# Mutating an antibody Fv against an ATP synthase subunit

The target is the ATP synthase F1 complex delta/epsilon subunit N-terminal domain-containing protein from the Parcubacteria group.

Target sequence: MLRLIVAQVDKTLFEGEITQVTCPGEMGDLTVLSHHAPLVTPLRAGELKIVDHEGVETYIKVTGGILEVGSNTATILL

Starting Fv, numbered sequentially along each chain: VH: QVKLVQSGAEVKKPGASVKVSCKASGYTFTDYLIAWVRQAPGQGLEWIGEIDPEDGDTNYAQKFQGRATMTADTSTSTVYMELSSLRSEDTAVYYCARVRKGREIMGVWGQGTTVTVSS VL: DIQMTQSPSSLSASVGDRVTITCQASQDNGAYVNWYQQKPGKAPKLLIYYDQLRLSGVPSRFSGSGSGTDYTFTISSLQPEDIATYYCQQYDNNVWTFGGGTKVEIK

Here is the predicted structure of the unmutated complex.
């Protein structure tokens, strides 16, 4: 399981356990699963695709931001 | 493939009861709750209650407490909603909906059952 | 007990218009808002949950936003197939509460 936080300055948009998140990286889409190697990368405009721990697929529109992957965590600051 | 199929239309007199069925298929019946929502003609959506088919635990809206009774039959993957002491304002389309445990979303809906209460 | 006040109750717009529907909760309990579409004669369909999570298969012109007590649902470019009634909804303290609905028509 992977813990995901998606936030902007004044609001948390999502926080919870997920199976994967697919992000619009500047070099192309990237998918983060549990045990993904650490990284920090800027995001371009697009959509986040979130698959929660029960398999439900959803989307959040983004205009940019920063993805940070740590120890079984992913943080997206918009 | 996930489907909820409801019983057919009912016409009832005031004071009677109605029992509507909701047969589930395409998933593990006891893994999800079933909620009931009604809609009077030209009106909005009104929640009645929900049942957990795994243990039969129920939760009713205050307005329907004492009049609504929900049961589940795991052998047929069917939920029933019975509404007693019917009045003309109970005329509505009654929907069942599948609810993910802990998620509070109604993702899959039955086709609806029209109940008409008239003298 | 939460009350959900949805406005407007109806609206008429042209194809291609941006449509905005609002939903106001009677108090801020930290609960999320979900949005449903109901076409005439059909069961409701969930489009947006947790304020702004758009389900797979729902067109990208549909979006949700908001926080606290004030929430919005937006259709960025209205299409003929979007004629429907839209409902907001919260689940809080074991109670499901729907807004009164917004009927959207094409002018």
């Amino acid at each position: 399981m992977l813990r995901l936080i998606v936030a902007q300055v004044d609001k948390t948009l999502f926080e919870g356990e997920i199976t994967q998140v697919t992000c619009p990286g500047e070099m192309g889409d990237l998918t983060v699963l549990s045990h993904h190697a650490p990284l920090v990368t800027p995001l371009r405009a697009g959509e986040l695709k979130i698959v929660d721990h029960e398999g439900v697929e959803t989307y959040i529109k983004v205009t940019g931001g920063i993805l940070e992957v740590g120890s079984n965590t992913a943080t997206i600051l918009l | 493939q996930v489907k909820l199929v409801q019983s057919g239309a009912e016409v009832k007199k005031p004071g009677a009861s109605v029992k509507v069925s909701c047969k589930a298929s395409g998933y593990t019946f006891t893994d999800y709750l079933i909620a009931w929502v009604r809609q009077a003609p030209g009106q909005g959506l009104e929640w009645i209650g929900e049942i957990d088919p795994e243990d039969g635990d129920t939760n009713y809206a205050q307005k329907f407490q004492g009049r609504a009774t929900m049961t589940a039959d795991t052998s047929t993957s069917t939920v029933y909603m019975e509404l007693s002491s019917l009045r003309s304002e109970d005329t509505a389309v009654y929907y069942c909906a599948r609810v993910r445990k802990g998620r509070e979303i109604m993702g899959v809906w039955g086709q609806g059952t029209t109940v008409t209460v008239s003298s | 007990d939460i009350q959900m006040t949805q406005s407007p109750s109806s609206l008429s717009a042209s194809v291609g218009d941006r449509v905005t529907i609002t939903c106001q909760a009677s108090q801020d309990n930290g609960a999320y808002v979900n949005w449903y579409q109901q076409k005439p004669g059909k069961a409701p369909k969930l489009l947006i949950y947790y304020d702004q999570l758009r389900l797979s298969g729902v067109p990208s012109r549909f979006s949700g936003s908001g926080s606290g007590t004030d929430y919005t649902f937006t259709i960025s470019s209205l299409q003929p197939e979007d004629i429907a009634t839209y409902y907001c909804q919260q689940y809080d303290n074991n109670v499901w509460t729907f807004g009164g609905g917004t009927k959207v028509e094409i002018k």

All structures and changes in binding described here are computed predictions, not measurements.

Trial 1. With heavy-chain R100N and light-chain D51Q in place, predicted binding is far worse than for the parent, the best design so far. Both mutations remove a charge: R100 forms salt bridges with target D52 and E54, and D51 forms one with target K11. The variant has no reliable pose, plausibly because neutral amides cannot replace these pairings.

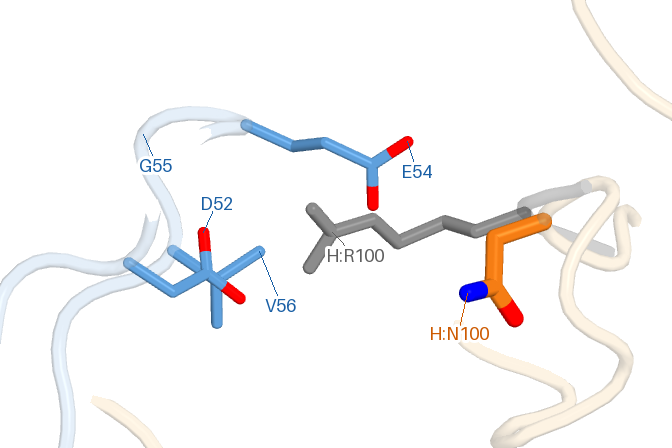
Heavy-chain R100N overlaid on the parent's pose near target D52, E54 and V56, with the old side chain gray, the new one orange and target residues blue. The close-ups each come from a single predicted structure, whose polar contacts are dashed; the text counts only contacts that most of the models share.

Trial 2. The modelled interface for light-chain D51E/R54L is much poorer than the parent's. Glutamate keeps the charge that faces target K11, but leucine cannot reproduce the salt bridge from R54 to target E47. That makes R54L the likelier cause, though the two are not separated and the pose is uncertain.

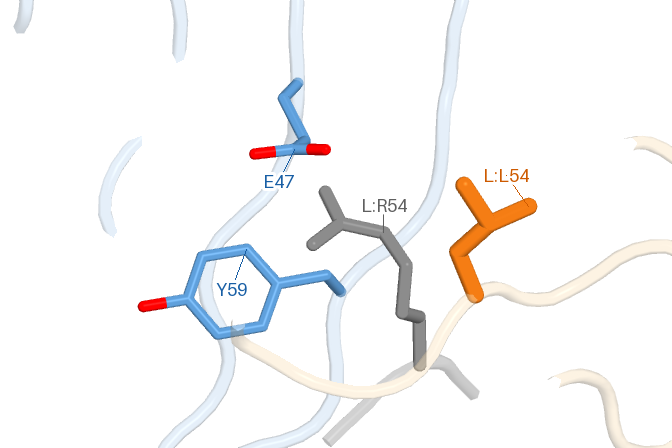
Light-chain R54L beside target E47 and Y59.

Trial 3. Heavy-chain R103K with light-chain D92Y is predicted to be inconsequential, and the parent stays. R103 pairs with target D52 and E54, whereas lysine only grazes D52, so these salt bridges appear dispensable here. Neither residue at light-chain 92 makes a lasting contact.

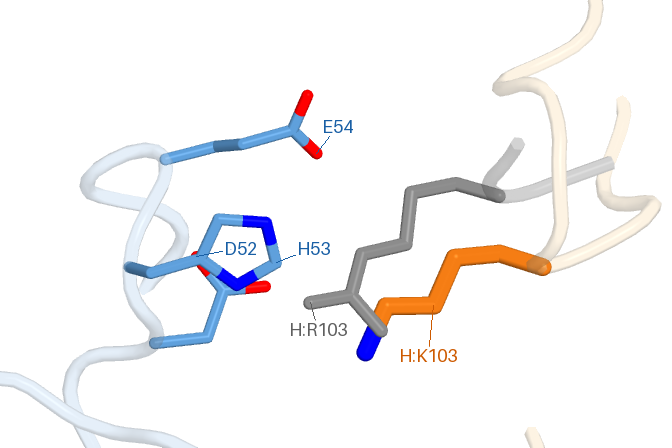
Heavy-chain R103K beside target D52, H53 and E54.

Trial 4. For heavy-chain R100D with light-chain Y49F/L53E/R54E, the result is a large loss in predicted binding. Acids replace two arginines that pair with target acids, and another replaces a leucine lying against target F14, T58 and I60. Repulsion and buried charge are reasonable suspects, but there is no dependable pose to inspect.

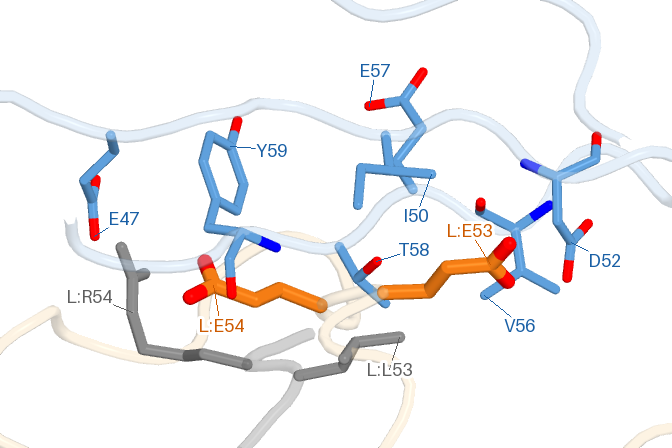
Light-chain L53E/R54E overlaid on the parent's pose near target E47, T58 and Y59.

Trial 5. With heavy-chain R100Y/R103Y, the target is expected to be engaged far less well. Neither tyrosine can keep the arginines' salt bridges to target D52 and E54, and the complex cannot be placed with confidence. This acidic patch seems to need a positive partner.

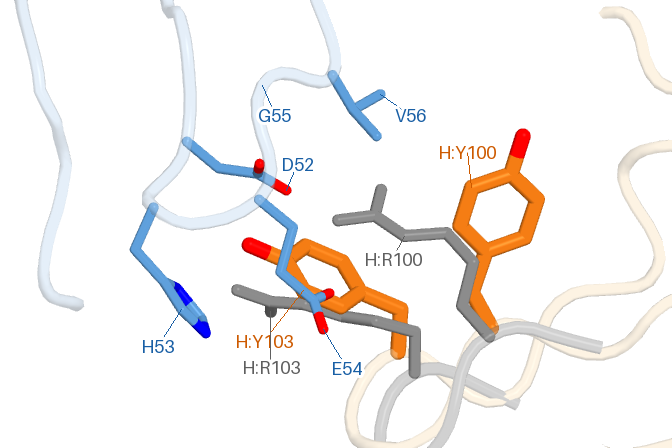
Heavy-chain R100Y/R103Y overlaid on the parent's pose near target D52, E54 and V56.

Trial 6. The computed interface for heavy-chain K101Y with light-chain R54Y is far worse than the parent's. K101 has no stable contact to lose, while R54 pairs with target E47 and rests against Y59. No clear pose emerges, and the missing charge at light-chain 54 is one likely reason.

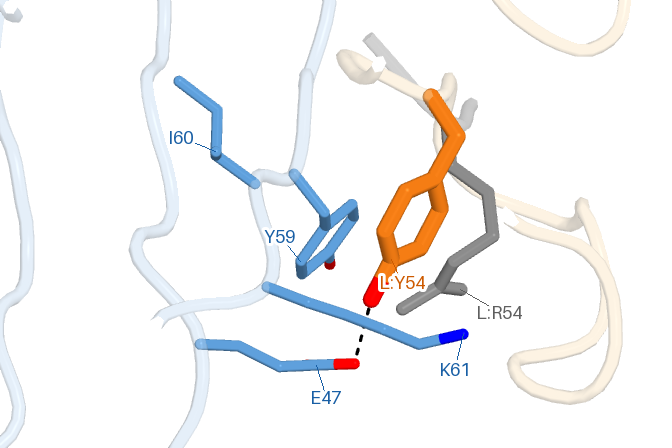
Light-chain R54Y beside target E47, Y59, I60 and K61.

Trial 7. Light-chain R54N/L55F is predicted to be strongly detrimental. Asparagine is short and neutral, so it cannot form a salt bridge with target E47. Phenylalanine adds bulk where L55 only brushes target V56, E57 and T58. Without a trustworthy pose, either could be responsible.

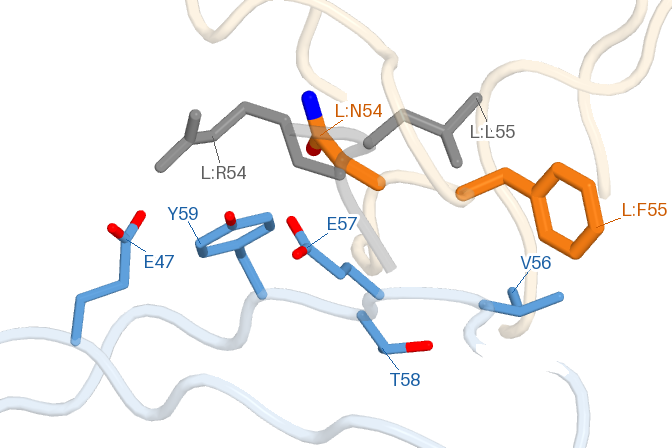
Light-chain R54N/L55F beside target E47 and V56 through Y59.

Trial 8. For heavy-chain R100Y/K101T, modelled binding falls far below the parent's. Again no pose is settled. R103 remains this time, which suggests that it cannot alone make up for losing R100's salt bridges to target D52 and E54 along with the charge of K101.

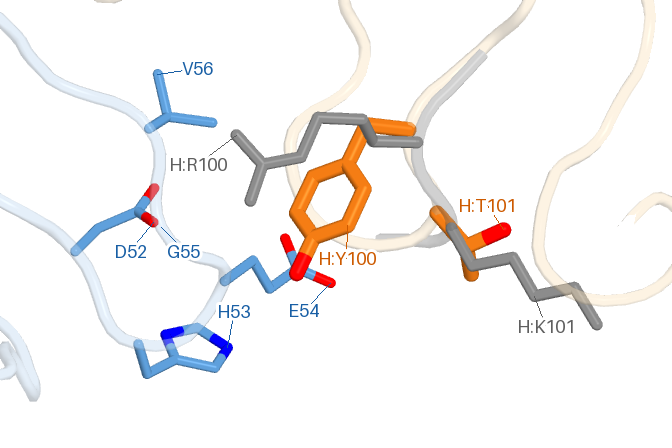
Heavy-chain R100Y/K101T overlaid on the parent's pose near target D52, E54 and V56.

Trial 9. With heavy-chain G107L and light-chain Y49P in place, predicted binding is far better, and this variant becomes the parent. Leucine packs against target V56, where glycine had no steady contact, and heavy-chain Y32 now meets target E54. Proline gives up most of the tyrosine's contact with target T58. The added hydrophobic packing is an appealing explanation, although neither mutation is tested alone.

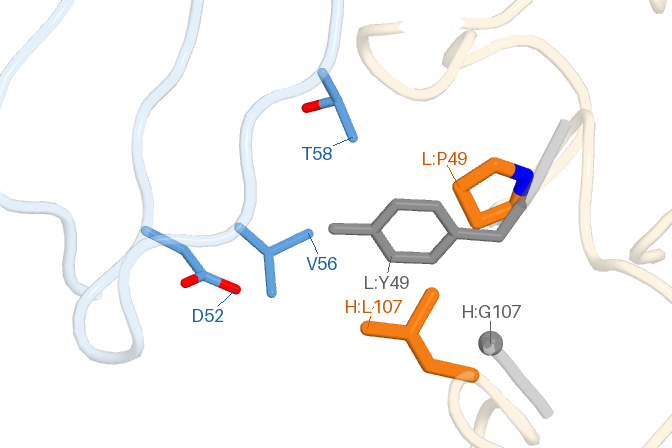
Light-chain Y49P and heavy-chain G107L beside target D52, V56 and T58.

Trial 10. The modelled interface for heavy-chain G102D/R103Y with light-chain P49Y/D92Y is better than the parent's, and all four mutations are carried forward. Heavy-chain R103 has no stable contact in the parent, whereas tyrosine there lies against target F14. The restored light-chain Y49 packs against and hydrogen-bonds to target T58, and light-chain Y32 gains a hydrogen bond to the target T12 backbone. These gains may outweigh placing heavy-chain D102 near the like charge of target E54. Light-chain Y92 makes no lasting contact.

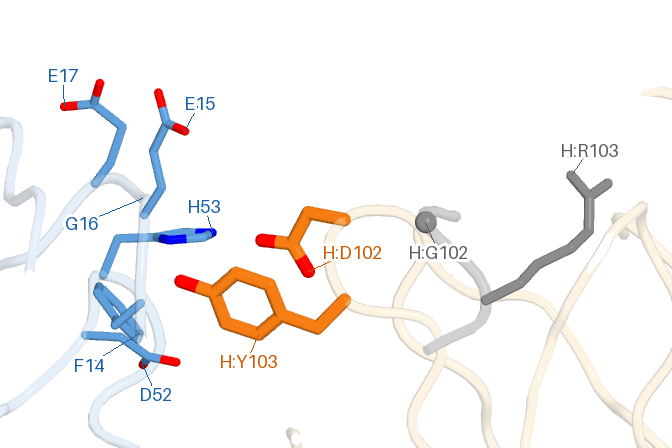
Heavy-chain G102D/R103Y near target F14, E17 and D52, with the old binder overlaid on the new pose.

Trial 11. Light-chain Y49D/D51G is computed to be highly detrimental. The contacts with target T58 and the salt bridge to target K11 disappear, and heavy-chain Y103 leaves target F14. New packing by light-chain Y50 and L55, on target F14 and T58 respectively, apparently does not compensate.

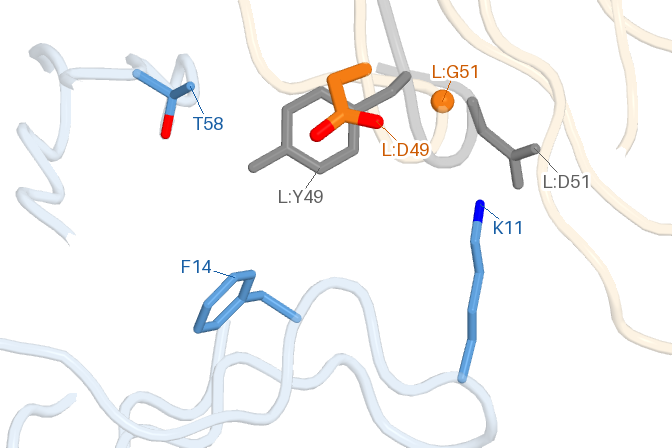
Light-chain Y49D/D51G beside target K11, F14 and T58.

Trial 12. For heavy-chain Y103F with light-chain R54L, the outcome is a steep loss in expected binding. Phenylalanine keeps a ring that could meet target F14, so suspicion falls on losing the salt bridge to target E47. The pose is too uncertain to confirm this.

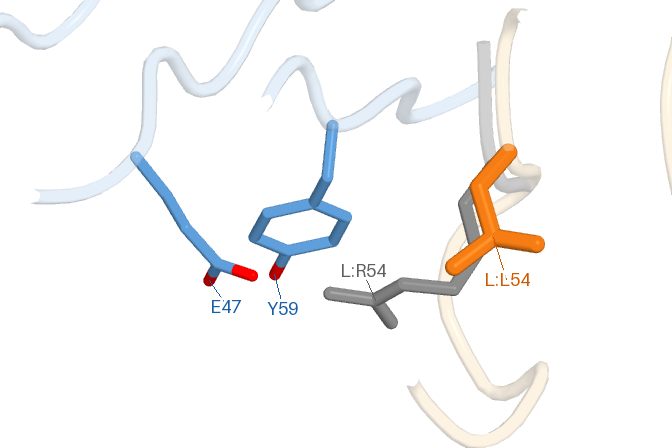
Light-chain R54L with target E47 and Y59.

Trial 13. With heavy-chain D102Y and light-chain R54F, predicted engagement is far weaker than the parent's. Tyrosine removes the like charge near target E54. Phenylalanine keeps the backbone hydrogen bond to target Y59 and packs against E47, Y59, I60 and K61. Both changes look attractive, so the result suggests that broad packing cannot replace the salt bridge to target E47.

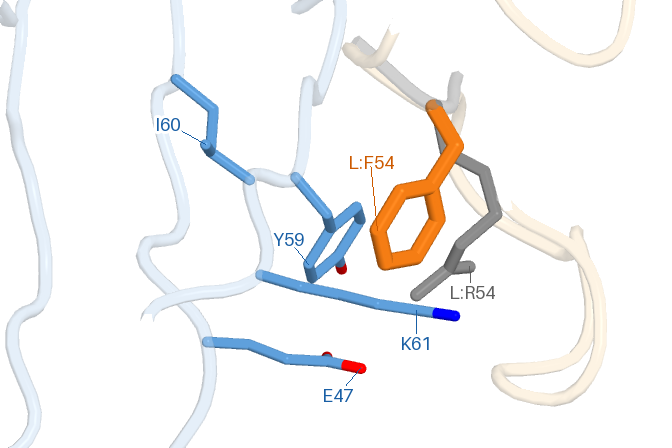
Light-chain R54F beside target E47, Y59, I60 and K61.

Trial 14. The computed interface for heavy-chain Y103R with light-chain L53E is much worse than the parent's. Both original residues touch target F14, and L53 also meets target T58 and I60. A carboxylate probably suits this largely nonpolar surface poorly, though no reliable pose shows it.

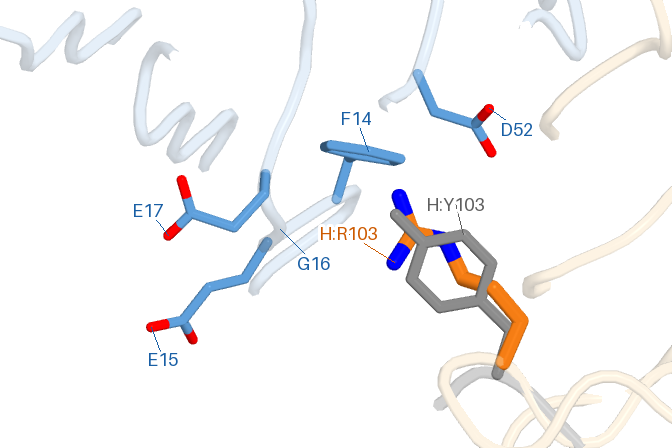
Heavy-chain Y103R overlaid on the parent's pose near target F14, E17 and D52.

Trial 15. The predicted verdict on light-chain Y32L/R54V is strongly detrimental. Leucine trades the hydrogen bond to the target T12 backbone for packing against target K11. Valine keeps the backbone bond to target Y59 but loses both the packing there and the salt bridge to target E47. Either change may contribute.

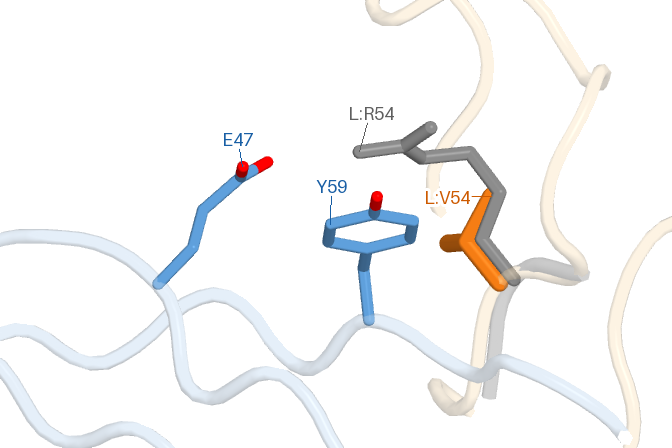
Light-chain R54V beside target E47 and Y59.

Trial 16. For light-chain D51L/S56T, modelled binding shows a large loss. Threonine preserves the backbone pairing and packing with target E57, with a shift in its other hydrogen bond. Leucine still touches target K11 but cannot pair with its charge, which seems the greater cost.

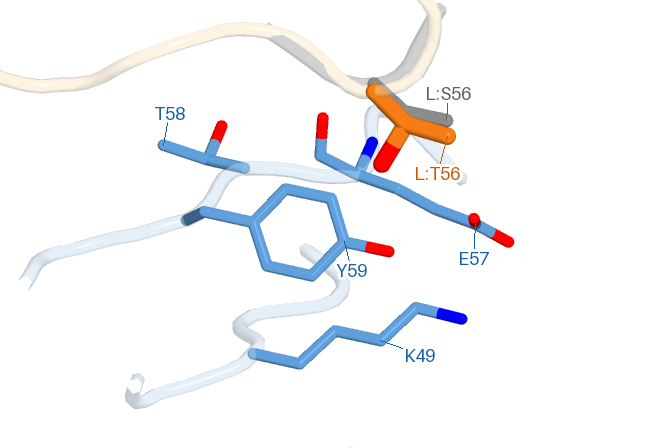
Light-chain S56T beside target K49, E57, T58 and Y59.

Trial 17. With heavy-chain Y103R and light-chain L53A in place, the target is predicted to be engaged better, and both are kept. Arginine maintains packing against target F14, hydrogen-bonds to the E17 backbone and forms a salt bridge with D52. Alanine retains only the contact with target I60, while light-chain Y50 now meets target F14 and light-chain Q52 hydrogen-bonds to the target L13 backbone. This variant differs from trial 14 only at light-chain 53, so alanine is clearly preferred to glutamate there.

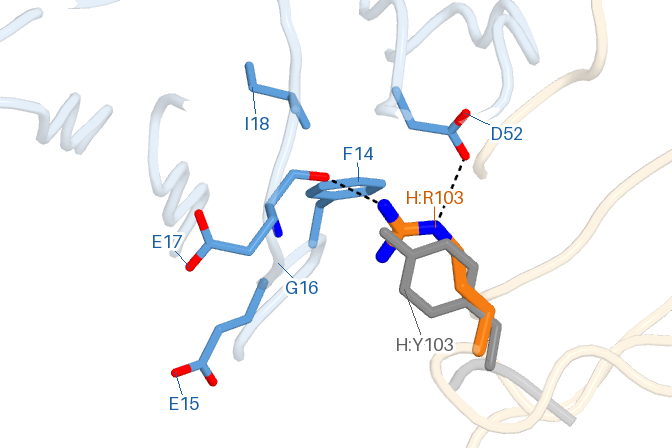
Heavy-chain Y103R beside target F14, E17 and D52.

The best design comes from trial 17 and is predicted to bind far better than the start. Its net mutations are heavy-chain G102D/G107L and light-chain L53A/D92Y.

Final Fv: VH: QVKLVQSGAEVKKPGASVKVSCKASGYTFTDYLIAWVRQAPGQGLEWIGEIDPEDGDTNYAQKFQGRATMTADTSTSTVYMELSSLRSEDTAVYYCARVRKDREIMLVWGQGTTVTVSS VL: DIQMTQSPSSLSASVGDRVTITCQASQDNGAYVNWYQQKPGKAPKLLIYYDQARLSGVPSRFSGSGSGTDYTFTISSLQPEDIATYYCQQYYNNVWTFGGGTKVEIK

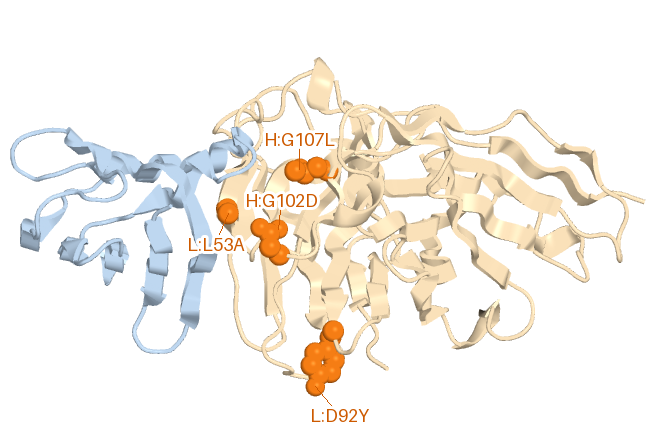
The final complex, with the target pale blue, the binder pale orange and side chains that differ from the start as orange spheres.

The predictions favor a binder that pairs backbone to backbone with the target strand carrying E57 and Y59, here through light-chain S56 and R54, and matches the surrounding charges. That means arginine at light-chain 54 for target E47, aspartate at light-chain 51 for target K11, and arginine at heavy-chain 100 for target D52 and E54. Every variant replacing one of these three fares far worse, although each also carries other mutations.

Between these charged sites, the favored design places a hydrophobic leucine at heavy-chain 107 against target V56, a tyrosine at light-chain 49 against target T58, and a small nonpolar residue at light-chain 53 against target I60. Heavy-chain 103 is more tolerant, reaching target F14 with either tyrosine or arginine. The predictions argue against acids at light-chain 49 or 53, and against trading the three charged anchors for neutral side chains, even ones that pack well.